# Side-chain changes in a minibinder designed against ribonuclease VapC

The target is the bacterial ribonuclease VapC.

Target sequence: MTRLLLDSSAYIAFKKRHPEVVETLTQAEEIWISPIVLGELRAGFLQGSKRESNERELRLFLESSRVSVLIVDEETSDRYAIIRVALKKAGTPVAANAIWIAANAMQHGLPILTSDHDFQKIPQVIVRHFSPV

Starting binder sequence: NPRARRILRQILRRRRERGDGRIDPLDLFIAKEVKATAEDEGDDDPEVKAQLAEIFRIAAAQAAAD

The predicted pose of the binder on its target:
């Protein structure tokens, strides 16, 4: 897997040295992260006791030449609408953050590295699922 | 440990392919995590030890030049 979108669960698993996730990120040449994922991570850091070290580590991660931050734009919004309507018709509700992340992935043709089963309900995206721990 | 060997080989391969001979900051972090895992598990794989030593030698030379 050469290109991927990194979900919040995958970043957390990486920081915990999940062996499959560590190897997957080593093999990837392009690691993309959505602003929605960054928001989720930073909200978690604000609630914890290790905010400064967590922010410093995330900053170092984002400075890698292999890591890039996606942009949420009008094209993302078009994909969001498609996914949201499809999920409603299927009767499989998914949280808005996951729909936005999936829309970003769909826009750029990126597989999503995640342990969150909600992404598997979204047929418009490719999911690389891993088991936490 | 085959997984550790695959990871460290890829880091060294990417370094050779970059043209500047540098180890990417994420790859250096990954190498540190591989070392920590090997220490926690008591893994004495001599190939892994040699690969880690090479990576950290390159990184130390890189930091000294910066």
């Amino acid at each position: 897997m050469t290109r991927l979108l990194l979900d919040s669960s995958a970043y957390i698993a990486f920081k915990k040295r999940h062996p499959e996730v560590v190897e997957t990120l080593t093999q990837a040449e392009e690691i993309w992260i959505s602003p929605i994922v960054l928001g989720e991570l930073r909200a978690g850091f604000l609630q914890g006791s290790k905010r400064e070290s967590n922010e410093r580590e995330l900053r170092l991660f984002l400075e890698s030449s292999r890591v890039s931050v996606l942009i949420v734009d009008e094209e993302t919004s078009d994909r969001y609408a498609i996914i949201r309507v499809a999920l409603k018709k299927a009767g499989t509700p998914v949280a808005a953050n996951a729909i936005w992340i999936a829309a970003n992935a769909m826009q750029h043709g990126l597989p999503i590295l995640t342990s969150d089963h909600d992404f598997q309900k979204i047929p418009q995206v490719i999911v690389r699922h891993f088991s936490p721990v | 440990n085959p997984r550790a060997r695959r990871i460290l080989r890829q880091i060294l391969r990417r370094r050779r392919e970059r043209g500047d001979g540098r180890i990417d900051p994420l790859d250096l972090f990954i190498a540190k995590e591989v070392k920590a895992t090997a220490e926690d598990e008591g893994d004495d794989d001599p190939e892994v030890k040699a690969q880690l030593a090479e990576i950290f030698r390159i990184a130390a030379a890189q930091a000294a030049a910066d």

All structures, and the effect of every change, are inferred from computational predictions rather than measured.

## Step 1. I7->S and I30->L

The starting design is the first reference, the best design so far against which a variant is compared. I7->S alters a residue in the binder's first helix that rests against target E23 and T26, and I30->L alters one in its second helix that touches target F14 and T26. The predicted binding outcome is a large loss.

L30 keeps both partners, but S7 reaches only T26. Binder R3 and Q10 lose target P19 and T26, respectively, while binder R6 gains target Q27. Serine may be too small to seat the first helix, although the altered shape at position 30 could also contribute.

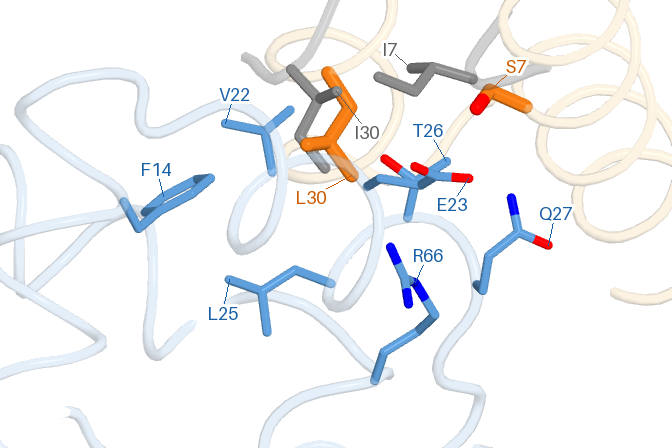
I30->L and I7->S near target F14, E23 and T26, with old side chains in gray, new ones in orange and target residues in blue. Each close-up shows one of several predicted models, with close polar atoms joined by dashes; the text follows the consensus of the predictions, so the two can differ.

## Step 2. R14->D and D24->A

Binder R14 hydrogen-bonds to the backbone of target T26, forms a salt bridge with E29 and lies against the like-charged R66. Binder D24, in a loop, hydrogen-bonds to target S64 and S65. Predicted binding strength with R14->D and D24->A is far lower than for the reference.

The variant cannot be placed reliably on the target, so its contacts are unknown. Plausibly, aspartate repels target E29 while alanine leaves the serines without their partner.

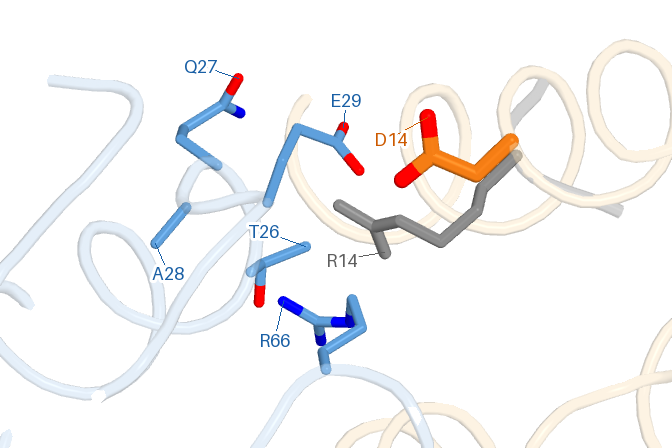
R14->D beside target T26, E29 and R66, with the variant laid onto the reference pose.

## Step 3. R3->D and D27->F

Binder R3 touches target P19, hydrogen-bonds to its backbone and pairs with E23, while binder D27 forms a salt bridge with target R66. If R3->D and D27->F are applied, binding is expected to fall sharply.

No dependable bound arrangement emerges. Both changes remove a charge that complements the target, and the first puts an acid near target E20 and E23, so poorer electrostatics is a likely cause.

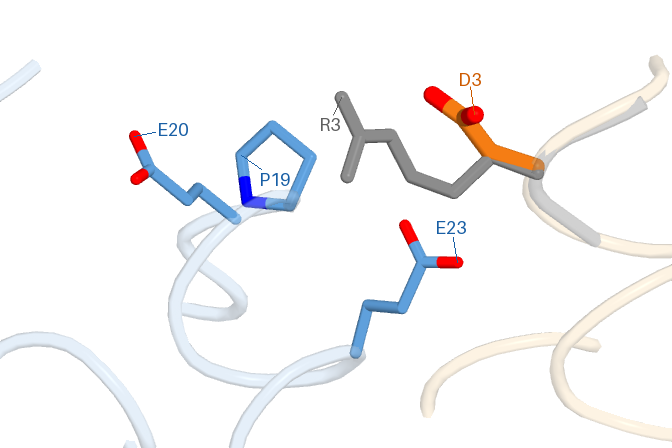
R3->D near target P19, E20 and E23, superimposed on the reference pose.

## Step 4. D24->I and D27->N

D24->I replaces the binder's hydrogen-bonding partner for target S64 and S65, and D27->N neutralizes its partner for target R66. With these changes, modelled binding suffers greatly.

The binder's position becomes uncertain. An isoleucine side chain cannot form hydrogen bonds and asparagine cannot form a salt bridge, so this polar target loop probably loses much of its hold on the binder.

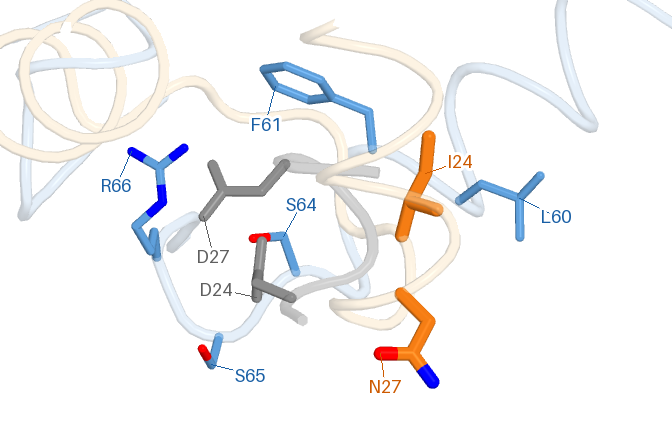
D24->I and D27->N near target S64, S65 and R66, overlaid on the reference pose.

## Step 5. R14->W and P25->I

R14->W replaces the arginine that meets target T26, E29 and R66. P25->I replaces a proline at the start of the binder's second helix that has no steady contact with the target. Together they push predicted binding upward, and the variant becomes the reference.

W14 keeps the hydrogen bond to the target T26 backbone and lies across A28, E29 and R66. Target E29 loses its salt bridge and its hydrogen bond with binder Q10. I25 now touches target L60 and S64. Added nonpolar contact may outweigh the polar losses, but this step does not separate the two changes.

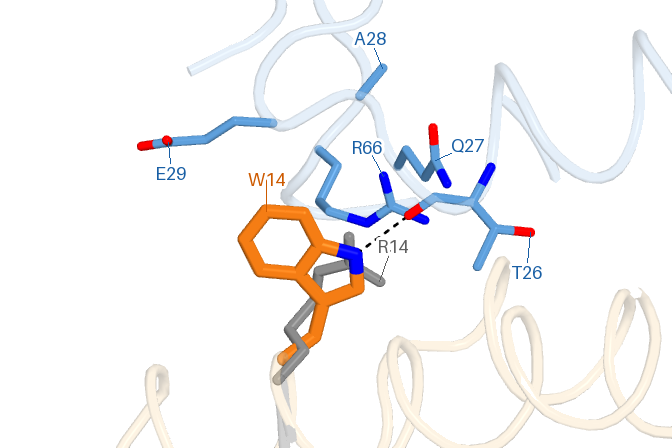
R14->W among target T26, A28, E29 and R66.

## Step 6. I7->T and I30->N

Binder I7 and I30 both contact target T26, with I7 also meeting E23 and I30 meeting F14. For binding to the target, the combination of I7->T and I30->N is predicted to be strongly detrimental.

The prediction settles on no trustworthy complex. Both replacements are more polar than isoleucine and presumably cover the target's F14 ring and T26 methyl group less well.

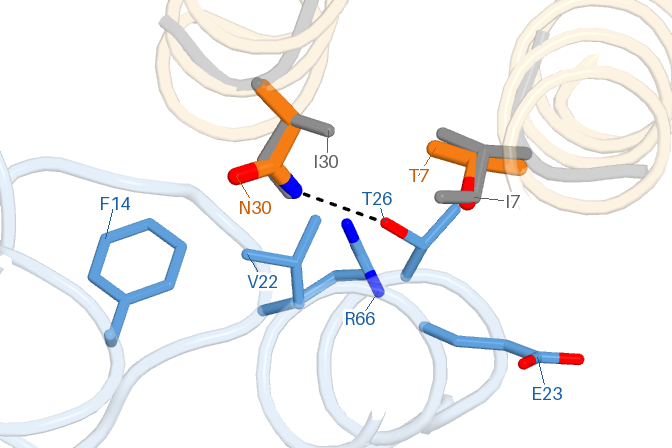
I30->N and I7->T near target F14, V22, E23 and T26.

## Step 7. R18->K and D24->L

Binder R18 hydrogen-bonds to target S65, and binder D24 to both S64 and S65. The computed binding outcome for R18->K with D24->L, relative to the reference, is a large loss.

K18 forms a salt bridge with target E29 and L24 leans on target R66, but neither bonds to the serines. Binder L26 also loses target S64. The new contacts apparently do not make up for the lost hydrogen-bond network.

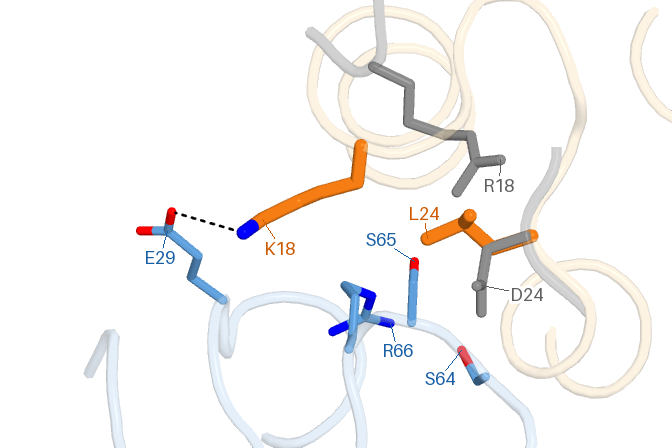
D24->L and R18->K with target E29, S64, S65 and R66.

## Step 8. R3->I and D24->E

R3->I removes the arginine that engages target P19 and E23. D24->E lengthens the acid that bonds to target S64 and S65 without altering its charge. In the prediction, binding strength seems far lower than for the reference.

I3 retains only a nonpolar contact with target P19. E24 bonds to target S64 and pairs with R66 but loses S65, as does binder R18, and binder I25 leaves S64. Position 24 may need the short reach of aspartate, though the lost polar contacts of R3 could matter as much.

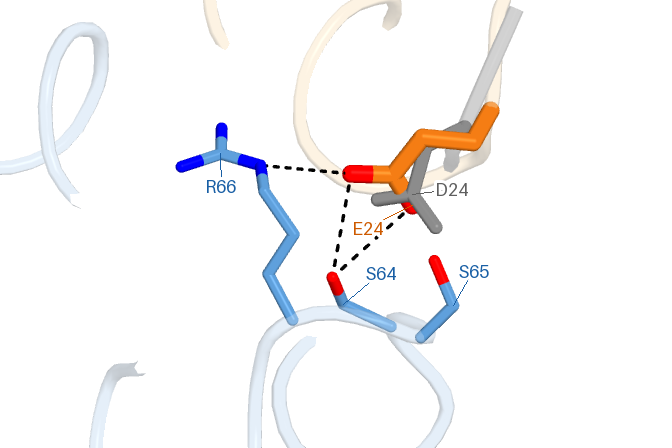
D24->E beside target S64, S65 and R66.

## Step 9. R6->M and I11->Y

In the binder's first helix, R6 forms a salt bridge with target E23, and I11 only grazes target T26. If R6->M and I11->Y are introduced, binding is predicted to drop steeply.

The resulting geometry is too uncertain to yield contacts. Methionine gives up the charge pairing, and tyrosine may be too bulky for position 11; either could account for the result.

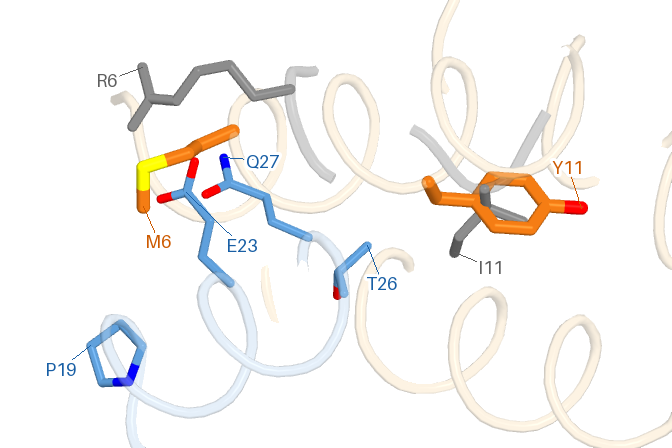
R6->M and I11->Y near target E23 and T26, laid onto the reference pose.

## Step 10. F29->L and I30->Y

Binder F29 and I30 both sit against target F14, and I30 also reaches T26. With F29->L and I30->Y, predicted binding suffers severely.

The variant finds no well-defined position on the target. Tyrosine may crowd the space that isoleucine fills, while leucine offers the target ring less surface than phenylalanine does.

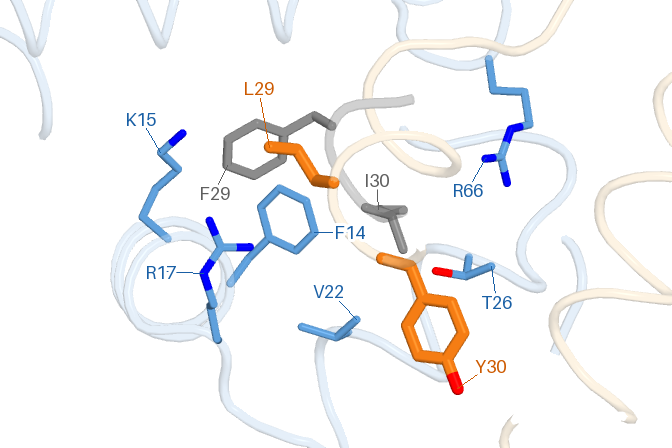
I30->Y and F29->L near target F14, V22 and T26.

## Step 11. I7->H and L26->H

Binder I7 contacts target E23 and T26, and binder L26 nestles against target F14, F61 and S64. I7->H and L26->H push modelled binding far downward.

No reliable contacts can be assigned. Histidine is flat and polar, and is probably a poor substitute for aliphatic side chains here, particularly beside the target's phenylalanines.

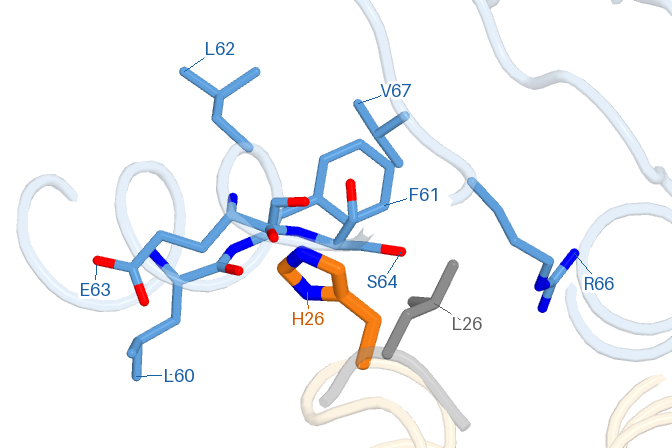
L26->H near target L60, F61, S64 and R66, superimposed on the reference pose.

## Step 12. W14->R and E33->K

W14->R restores arginine where tryptophan meets target T26, A28, E29 and R66. E33->K reverses the charge of a second-helix residue that forms a salt bridge with target R17. For binding to the target, the pair is predicted to be beneficial, and this variant, still carrying I25, becomes the reference.

R14 recovers its salt bridge with target E29. K33 lies along target F14 and R17 and hydrogen-bonds to the K15 backbone, while the backbone of binder A36 gains a hydrogen bond to R17. Nearby, binder F29 shifts from target F14 to L60, which binder I25 releases, and binder L26 trades target S64 for R66. Lysine may suit this site because its long chain covers nonpolar surface while its amine reaches a carbonyl, but its share of the gain is not isolated.

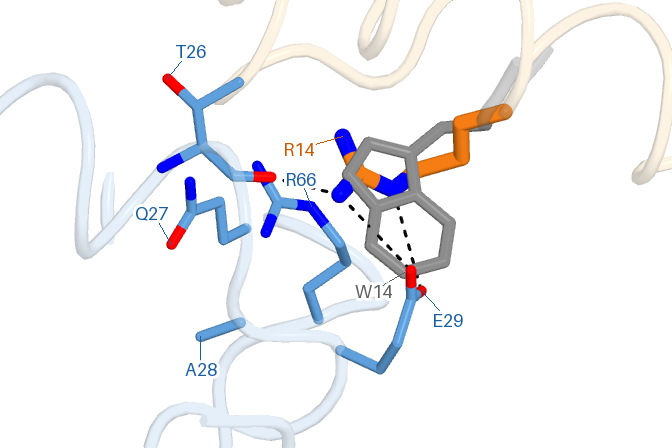
W14->R among target T26, E29 and R66.

## Step 13. R14->N and I25->N

Binder R14 engages target T26, E29 and R66, and binder I25 touches target S64. Against the reference, the expected binding outcome for R14->N with I25->N is a large loss.

N14 keeps only the bond to the target T26 backbone, and N25 still touches S64. Binder D24 loses its close fit against S64 and its bond to the S65 backbone but pairs with target R66, and binder Q10 gains target Q27. Arginine and tryptophan both reach target E29 and R66, so asparagine may be too short at position 14, although the added polarity at 25 could also contribute.

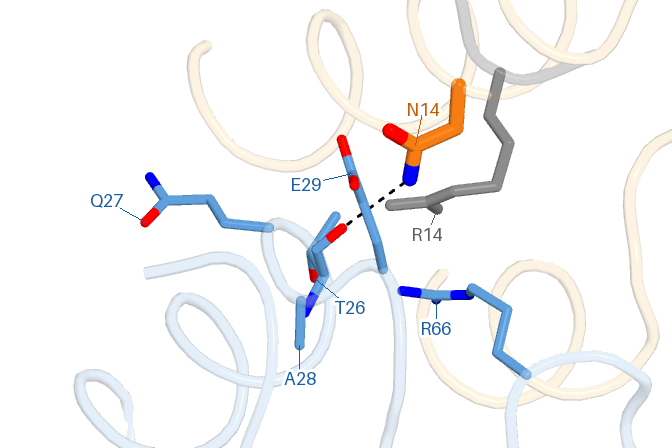
R14->N beside target T26, E29 and R66.

## Step 14. Q10->R and F29->W

Binder Q10 rests against target T26, and binder F29 against target L60. Computed binding strength with Q10->R and F29->W seems about level with the reference, and neither change is carried forward.

R10 adds contact with target Q27 and a salt bridge with E29. W29 exchanges target L60 for F14, E57 and F61. Binder K33 gains a bond to the target F14 backbone, while binder L26 loses target R66. The contacts do not explain why these additions bring no clear gain.

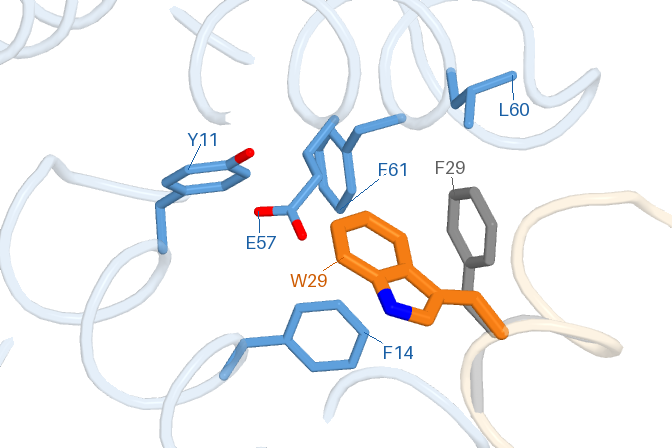
F29->W among target F14, E57, L60 and F61.

## Step 15. K33->F and A63->D

Binder K33 touches target F14 and R17 and bonds to the K15 backbone, whereas A63, in the binder's third helix, makes no lasting target contact. If K33->F and A63->D are applied, predicted binding stays roughly flat, and the reference is retained.

F33 lies against target F14, K15 and R17 without the hydrogen bond, and D63 remains unengaged. This suggests that covering the patch matters more than a positive charge at position 33.

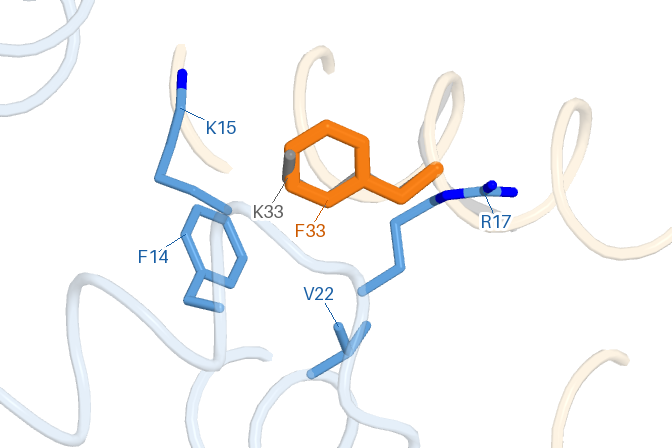
K33->F beside target F14, K15 and R17.

## Step 16. I11->Y and I30->Q

Binder I11 makes marginal contact with target T26, and binder I30 sits against target F14 and T26. With I11->Y and I30->Q, modelled binding suffers heavily.

The bound arrangement is again unresolved. Glutamine may be too polar for position 30, but I11->Y also appears in step 9 and could be harmful by itself.

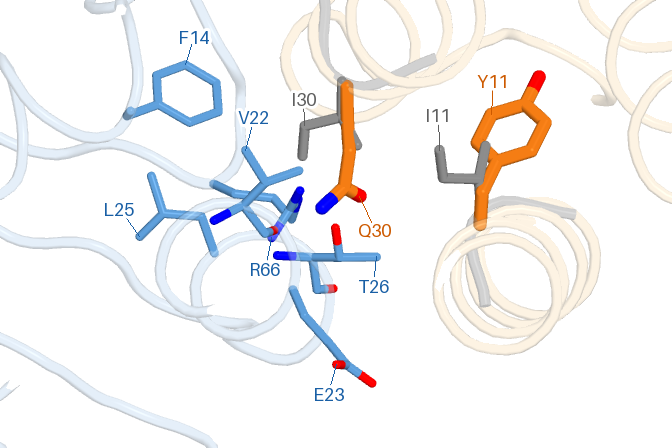
I30->Q and I11->Y near target F14, V22 and T26, overlaid on the reference pose.

## Final design and interface preferences

The highest-ranked design is the variant from step 12: NPRARRILRQILRRRRERGDGRIDILDLFIAKKVKATAEDEGDDDPEVKAQLAEIFRIAAAQAAAD

It differs from the start by P25->I and E33->K. Its predicted binding is far better, and its interface is modelled with confidence.

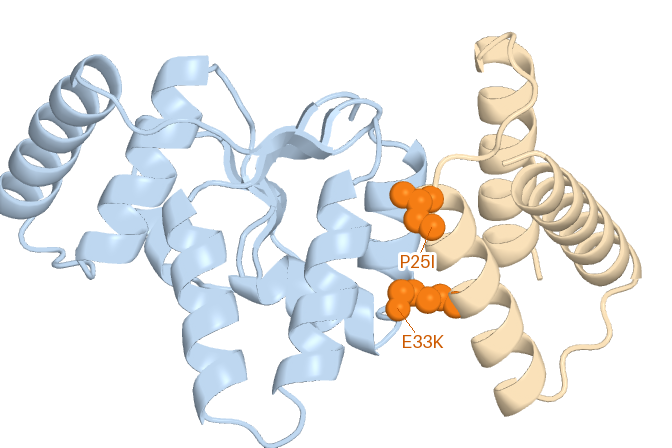
The final complex, with the target in pale blue, the binder in pale orange and the side chains that differ from the start as orange spheres.

Because every step combines two changes, preferences at single positions remain inferences. The predictions favor an aliphatic center, with binder I7, L26 and I30 covering target T26, F14 and F61. Around it they favor matched polar groups: binder R3 and R6 at target E23, binder D27 at target R66, and binder D24, joined by R18, at the target's S64 and S65 loop.

They also favor a long side chain at binder position 14 (arginine or tryptophan) that bonds to the target T26 backbone and reaches E29 and R66. Isoleucine suits position 25, and lysine or phenylalanine at 33 covers target F14 and R17. Position 29 accommodates phenylalanine or tryptophan, and position 10 glutamine or arginine.

The predictions disfavor variants that put polar or bulky residues in the aliphatic center, remove or reverse the charge at binder positions 3, 6 or 27, shorten residue 14, place tyrosine at 11, or replace D24, even with glutamate.